# Shaping a minibinder for a bacterial SH3 domain-containing protein

The target is an SH3 domain-containing protein from Pseudomonadota, and the sequence may represent just one of its domains. The binder is a helical miniprotein of 66 residues.

Target: MSLGEYLVTEPHVSEFPNPMQLEIGDRVRVVEKSQGPDWPNWYLCSVEGQASGYVPGQILDHGADGLATIRERYTNRELTVDAGEILNGIRKLNGWLWARRVSDGLTGWVPLSVVKESAGG

Starting binder: MLSKEERRKARNERAIEMLKLMGPRTADKILEGYEDGIFTGDQVYNLFVALYIHARRQGKKPFKNQ

Backbone model:
């Protein structure tokens, strides 16, 4: 389901060349829940053999000893975008937009703070 | 000239030292995990990178003495 079209109003630069890739049933170690109002319900997670990153709490099944199981496929890949680019929104989660860039079809996260909805879905 | 392995070890050691200088409580938890054998040096580096970028994006100075 599409959330509609978004216009990028400010640049955003991805800083993760090797993002994490998680599958349903993967186990991760939860280090800490993010503190602060700008990152609600994000958890810093470590997974063997991959980069660490922040994971939305909605997809974590917390278990014992700081471990959690992943409920759905997830990547923390971000899009590097410039003002004026057009994105098709796919999902909003915890202040971020998972979107597909119209120009090249690439998907990734961008902060909601750098986009403005231009057409409802 | 340092080998790839020596560069990776040095990188991980620098991440450990930088974590000791960071303000967020999360840095202490990463160091505790390292001391307890939960995290390898590579995992500590990866956690440091994620924590550092997160702190900077919140407009905070990541190190205590900045």
């Amino acid at each position: 389901m599409s959330l509609g079209e978004y216009l990028v109003t400010e640049p955003h630069v991805s800083e993760f060349p090797n993002p994490m890739q998680l599958e349903i049933g993967d186990r991760v170690r939860v280090v800490e829940k993010s503190q602060g109002p700008d990152w609600p319900n994000w958890y810093l997670c470590s997974v063997e053999g991959q980069a660490s990153g922040y994971v939305p709490g909605q997809i974590l099944d917390h278990g014992a000893d700081g471990l959690a199981t992943i409920r759905e496929r997830y990547t923390n890949r971000e899009l590097t975008v410039d003002a004026g680019e057009i994105l098709n929104g796919i999902r909003k989660l915890n202040g971020w937009l998972w979107a597909r860039r119209v120009s090249d079809g690439l998907t990734g996260w961008v902060p909601l703070s750098v986009v403005k909805e231009s057409a409802g879905g | 000239m340092l080998s790839k392995e020596e560069r990776r070890k040095a990188r991980n050691e620098r991440a450990i030292e930088m974590l000791k200088l960071m303000g967020p409580r999360t840095a202490d938890k990463i160091l505790e995990g390292y001391e307890d054998g939960i995290f390898t040096g590579d995992q500590v580096y990866n956690l440091f990178v994620a924590l550092y970028i997160h702190a900077r994006r919140q407009g905070k100075k990541p190190f205590k003495n900045q």

The target's site spans strands bearing R29, V31, E32, L44, S46 and Y54, and loops bearing E15, F16, S34, W39, Q50, S52 and E78. All structures and binding effects here are computed estimates that only experiments could confirm.

Each step mutates the parent, meaning the best binder so far, and is compared with it.

## Helix 2 and the start of helix 3

Binder Y34, in helix 2, has no steady contact with the target. Suppose Y34F were introduced. What would happen to binding?

It is predicted to weaken, and the variant cannot be placed confidently on the target. Contacts offer no explanation, though the lost hydroxyl might matter within the binder.

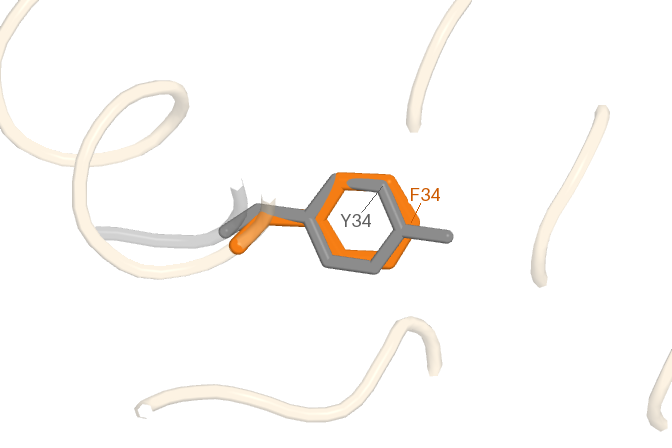
Y34F, with no target residue near enough to draw; close-ups show old side chains in gray, new ones in orange and target residues in blue. The close-ups each come from a single predicted structure, whose polar contacts are dashed; only those that persist from model to model count as bonds in the text.

Binder Q43, in helix 3, grazes target S46, E48 and S52. Is the Q43E variant a weaker or stronger partner?

Weaker, the prediction suggests, with no reliable pose. Such light contacts leave the cause unclear.

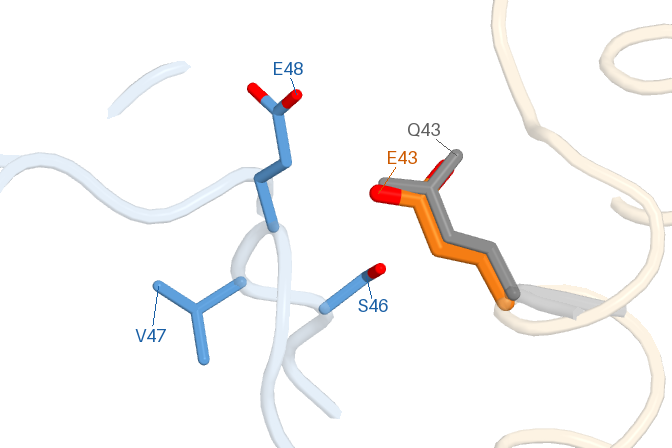
Q43E beside target S46, V47 and E48.

## Along helix 3 and the contacts with target E32

Binder A50 rests on target S52, while binder R57 forms salt bridges with target E15 and E78 and hydrogen-bonds to the V13 backbone. Is the binder improved by A50Q/R57L?

It appears not; predicted binding worsens and the pose becomes uncertain. Leucine cannot pair with the acids, and glutamine may crowd a snug spot. Either could be responsible.

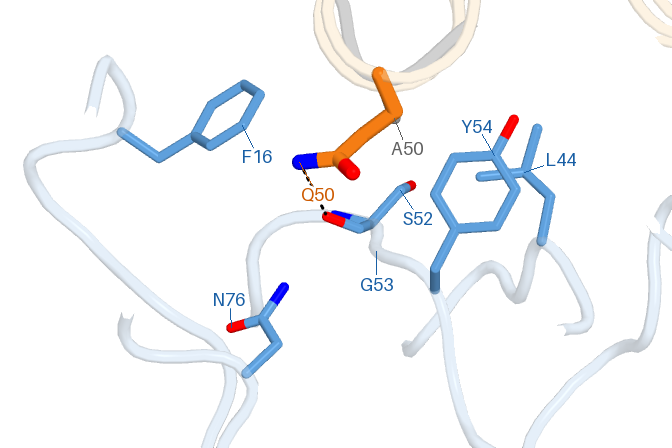
A50Q among target F16, L44, S52 and Y54.

Binder L47 nestles against target V31, L44, S46 and S52, and binder I53 lies on target E15 and F16. Suppose both changed along with the salt-bridging R57, as L47H/I53L/R57Q. What would happen?

Binding is expected to weaken, and no clear pose emerges. Position 57 again loses its charge, but a polar histidine on the partly hydrophobic strand surface could also contribute.

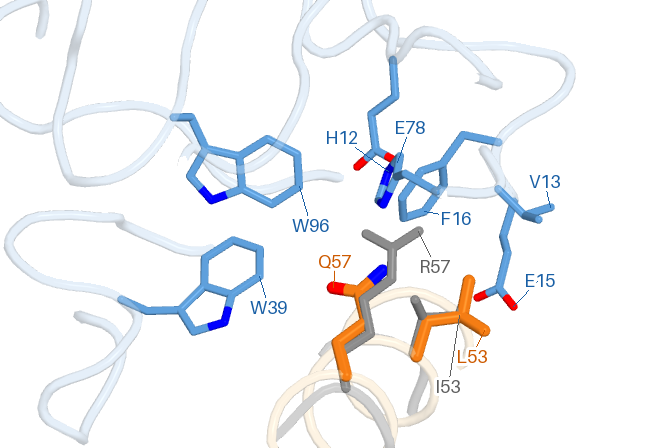
R57Q and I53L near target V13, E15, F16 and E78.

Binder N65, in the tail, makes no lasting target contact, and Q43 makes only light ones. Is Q43E/N65K a weaker or stronger partner?

Weaker, as modelled, again without a dependable pose. Q43E alone also loses, so this says little about the lysine.

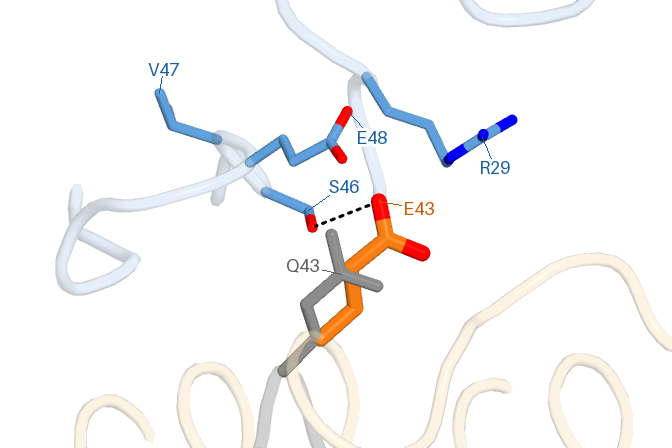
Q43E near target R29, S46, V47 and E48.

Binder T26, in helix 2, touches target E32. Binder H54, in helix 3, hydrogen-bonds to target S34 and leans on target W39 and Y54. Is the binder improved by T26Y/H54V?

Apparently not; computed binding falls and the placement is doubtful. Valine lacks histidine's flat ring and its hydrogen-bonding ability, although the bulky tyrosine may share the blame.

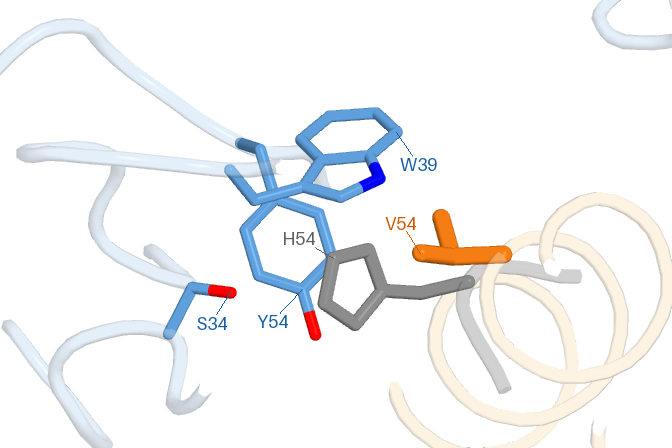
H54V beside target S34, W39 and Y54.

Binder R25, in helix 2, forms a salt bridge with target E32, while Q43 skims the site's edge. Suppose R25K/Q43Y were introduced. How would binding respond?

It is predicted to weaken, with the pose left unresolved. Lysine keeps the charge, whereas tyrosine adds considerable bulk, but the pair does not separate their effects.

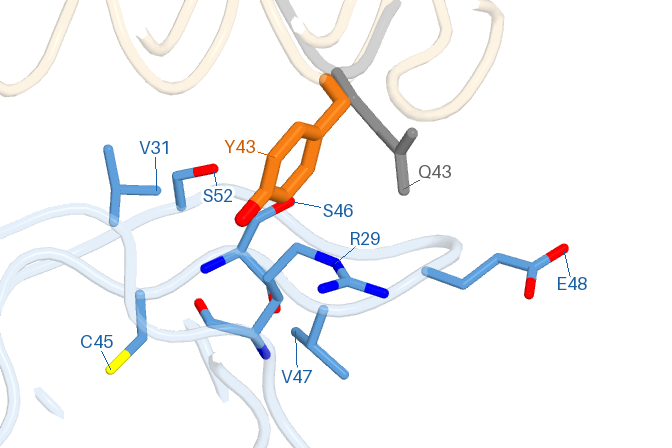
Q43Y near target R29, V31, S46 and E48.

Binder R25 pairs with target E32, L47 covers target V31 and L44, and I53 meets target F16. Is R25Y/L47V/I53Y a weaker or stronger partner?

Weaker, by prediction, and no convincing pose is found. Valine may be too short to reach the strands, or either tyrosine may fit poorly. The parent is still the starting binder.

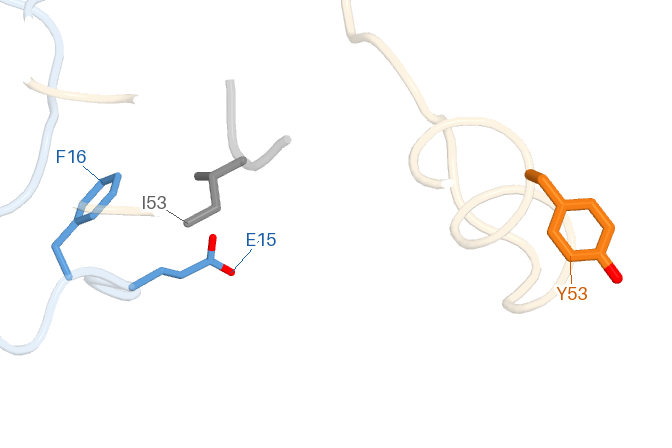
I53Y beside target E15 and F16.

## The binder's loops and the rim of the site

Binder I38, in the loop before helix 3, lies against target R29. Binder Q43 brushes target S46, E48 and S52, and binder K61 has no steady contact. Is the binder improved by I38K/Q43E/K61S?

It appears so; predicted binding strengthens, and this variant becomes the parent. K38 only grazes target R29, E43 keeps the same light contacts, and S61 stays unengaged, so contacts do not explain the gain. Since Q43E loses alone, its effect may depend on context, or its companions may outweigh it.

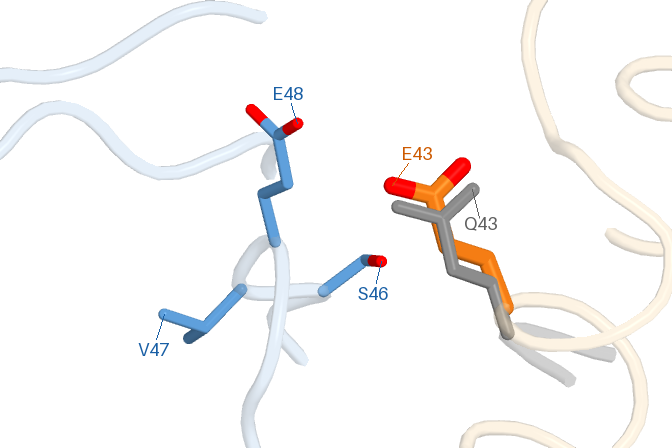
Q43E alongside target S46, V47 and E48.

Binder R25 still bridges to target E32, and binder L51, in helix 3, lightly touches target L44 and Y54. Suppose R25M/L51N were introduced. What would happen to binding?

It is expected to weaken, and the model settles on no trustworthy pose. Methionine removes a charge and asparagine puts a polar group beside hydrophobic residues, but neither change is tested alone.

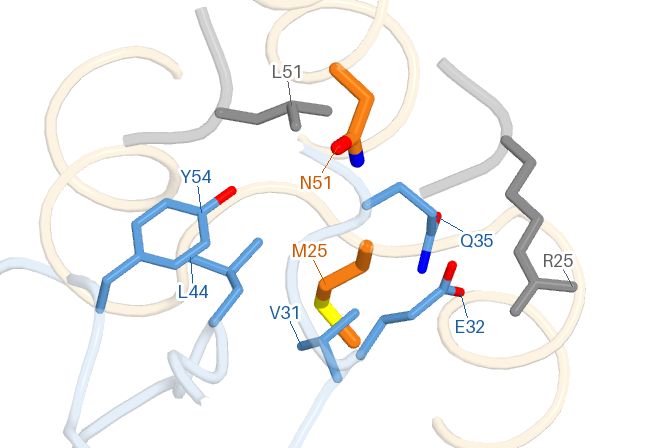
R25M and L51N near target V31, E32, L44 and Y54.

## Helix 3 against the target's Q50 loop

Binder N46 hydrogen-bonds to the backbone of target Q50 and rests on target A51. Is N46L a weaker or stronger partner?

Much weaker, the prediction indicates, with no secure pose. Leucine is similar in size but has no amide, which suggests that the hydrogen bond helps position the helix.

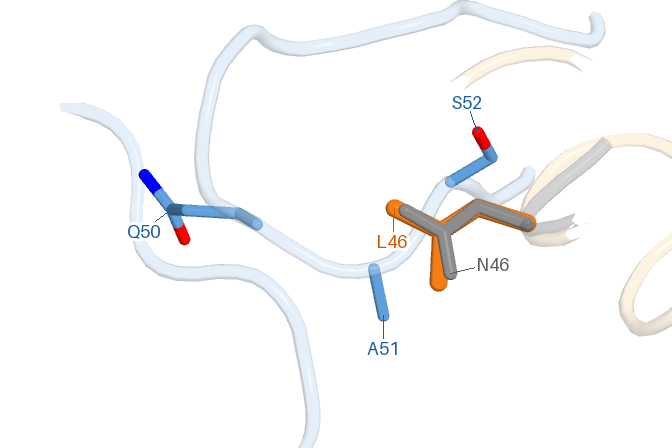
N46L beside target Q50, A51 and S52.

Binder E43 skims target S46, E48 and S52, binder A50 sits on target S52, and binder Q58 brushes target G36, P37 and W39. Is the binder improved by E43M/A50L/Q58N?

It appears not; modelled binding worsens sharply and the pose is uncertain. Both variants that enlarge A50 lose, hinting at limited room, though each carries other mutations.

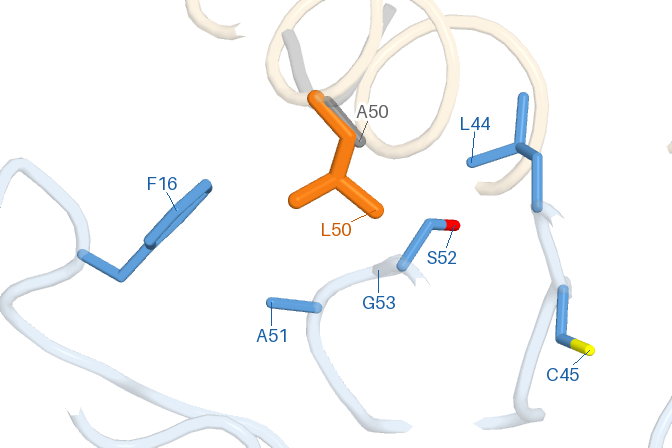
A50L among target F16, L44, A51 and S52.

Binder N46 and H54 hydrogen-bond to the target's Q50 backbone and S34, respectively. Suppose N46H/H54I were introduced. What would follow?

Binding is predicted to weaken greatly, and no firm placement results. Isoleucine cannot hydrogen-bond through its side chain, and histidine at 46 may not reproduce asparagine's geometry, so both links could be lost.

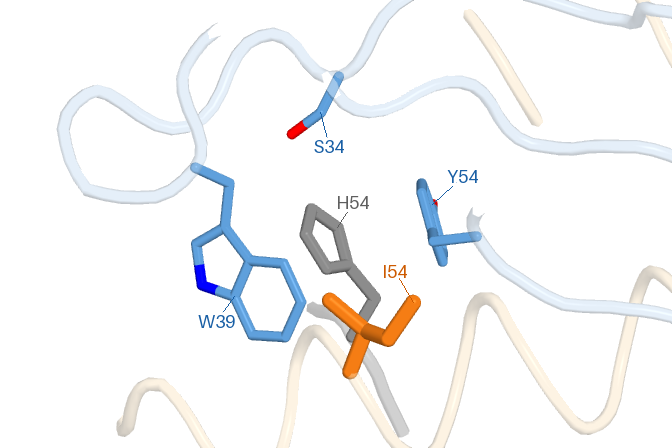
H54I beside target S34, W39 and Y54.

Binder K29, in helix 2, lies against target E32 and forms a salt bridge with it, while N46 holds the target's Q50 backbone. Is K29N/N46H a weaker or stronger partner?

Far weaker, as computed, and again without a reliable pose. Every replacement of N46 accompanies a large loss, suggesting a need for asparagine's particular shape and polarity. Losing K29's charge may add to the cost.

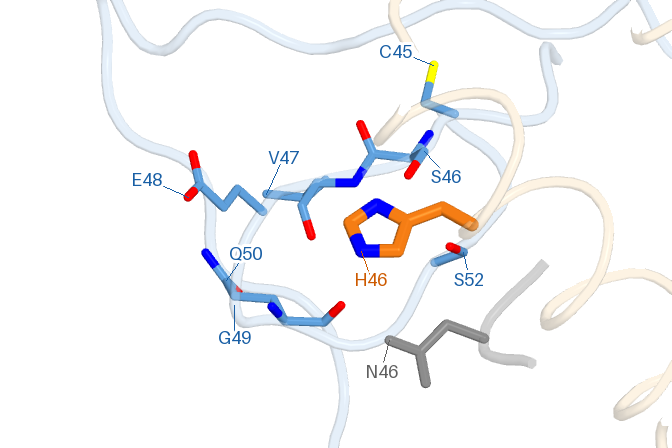
N46H near target S46, E48, Q50 and S52.

## The flanks of helices 2 and 3

Binder A55, in helix 3, has no steady target contact. Is the binder improved by A55E?

It appears so, by a large predicted margin, and the variant becomes the parent. E55 makes no steady contact either, although binder K38 now rests against target R29. The effect may be indirect, through the binder's conformation or overall charge.

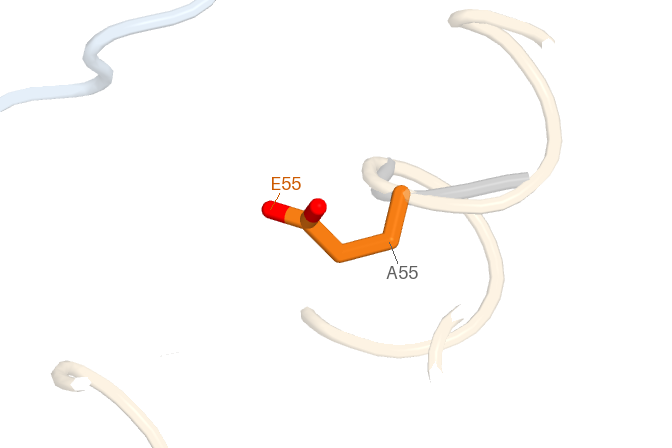
A55E, with no target residue close enough to be drawn.

Binder R25 forms its salt bridge with target E32, and binder Y52, in helix 3, has no lasting contact. Suppose R25K/Y52F were introduced. What would happen to binding?

It is predicted to improve, and both mutations are kept. Neither new residue steadily touches the target, so the salt bridge at 25 seems dispensable here. Binder F39 gains contact with target V31, perhaps through a small shift that cannot be assigned to either mutation.

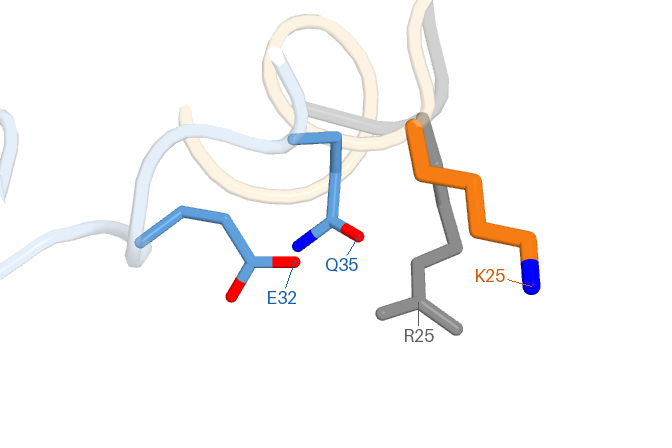
R25K near target E32 and Q35.

## What the target wants

The best design carries R25K/I38K/Q43E/Y52F/A55E/K61S. Its predicted binding is far better than that of the starting binder, and its interface is modelled with confidence.

Final binder: MLSKEERRKARNERAIEMLKLMGPKTADKILEGYEDGKFTGDEVYNLFVALFIHERRQGKSPFKNQ

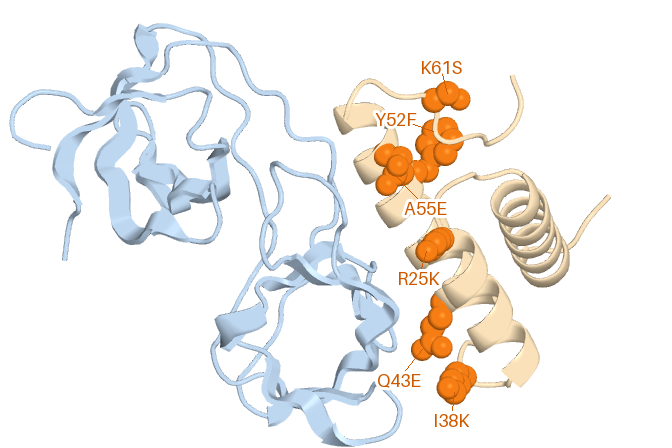
The final complex, with the target in pale blue, the binder in pale orange and side chains that differ from the start as orange spheres.

The predictions favor preserving the contact face of helix 3. The clearest case is binder N46, whose amide meets the target's Q50 backbone. Mutations made in combination also point to leucine at 47 against target V31 and L44, a small residue at 50 over target S52, isoleucine at 53 on target F16, and histidine at 54 beside target S34, W39 and Y54.

Positive side chains meet the target's acids in the final model: binder R56 and R57 pair with E15, R57 also with E78, and K29 with E32. Binder T26 rests on target E32, and binder F39 lays its ring over target R29, V31 and S46. Binder K38 sits close to the like-charged target R29, an arrangement that seems tolerated.

The predictions argue against replacing N46 and, less directly, against enlarging A50, making position 54 aliphatic or removing the charge at 29 or 57. They favor changes around this core, above all glutamate at 55, even though it makes no steady contact with the target.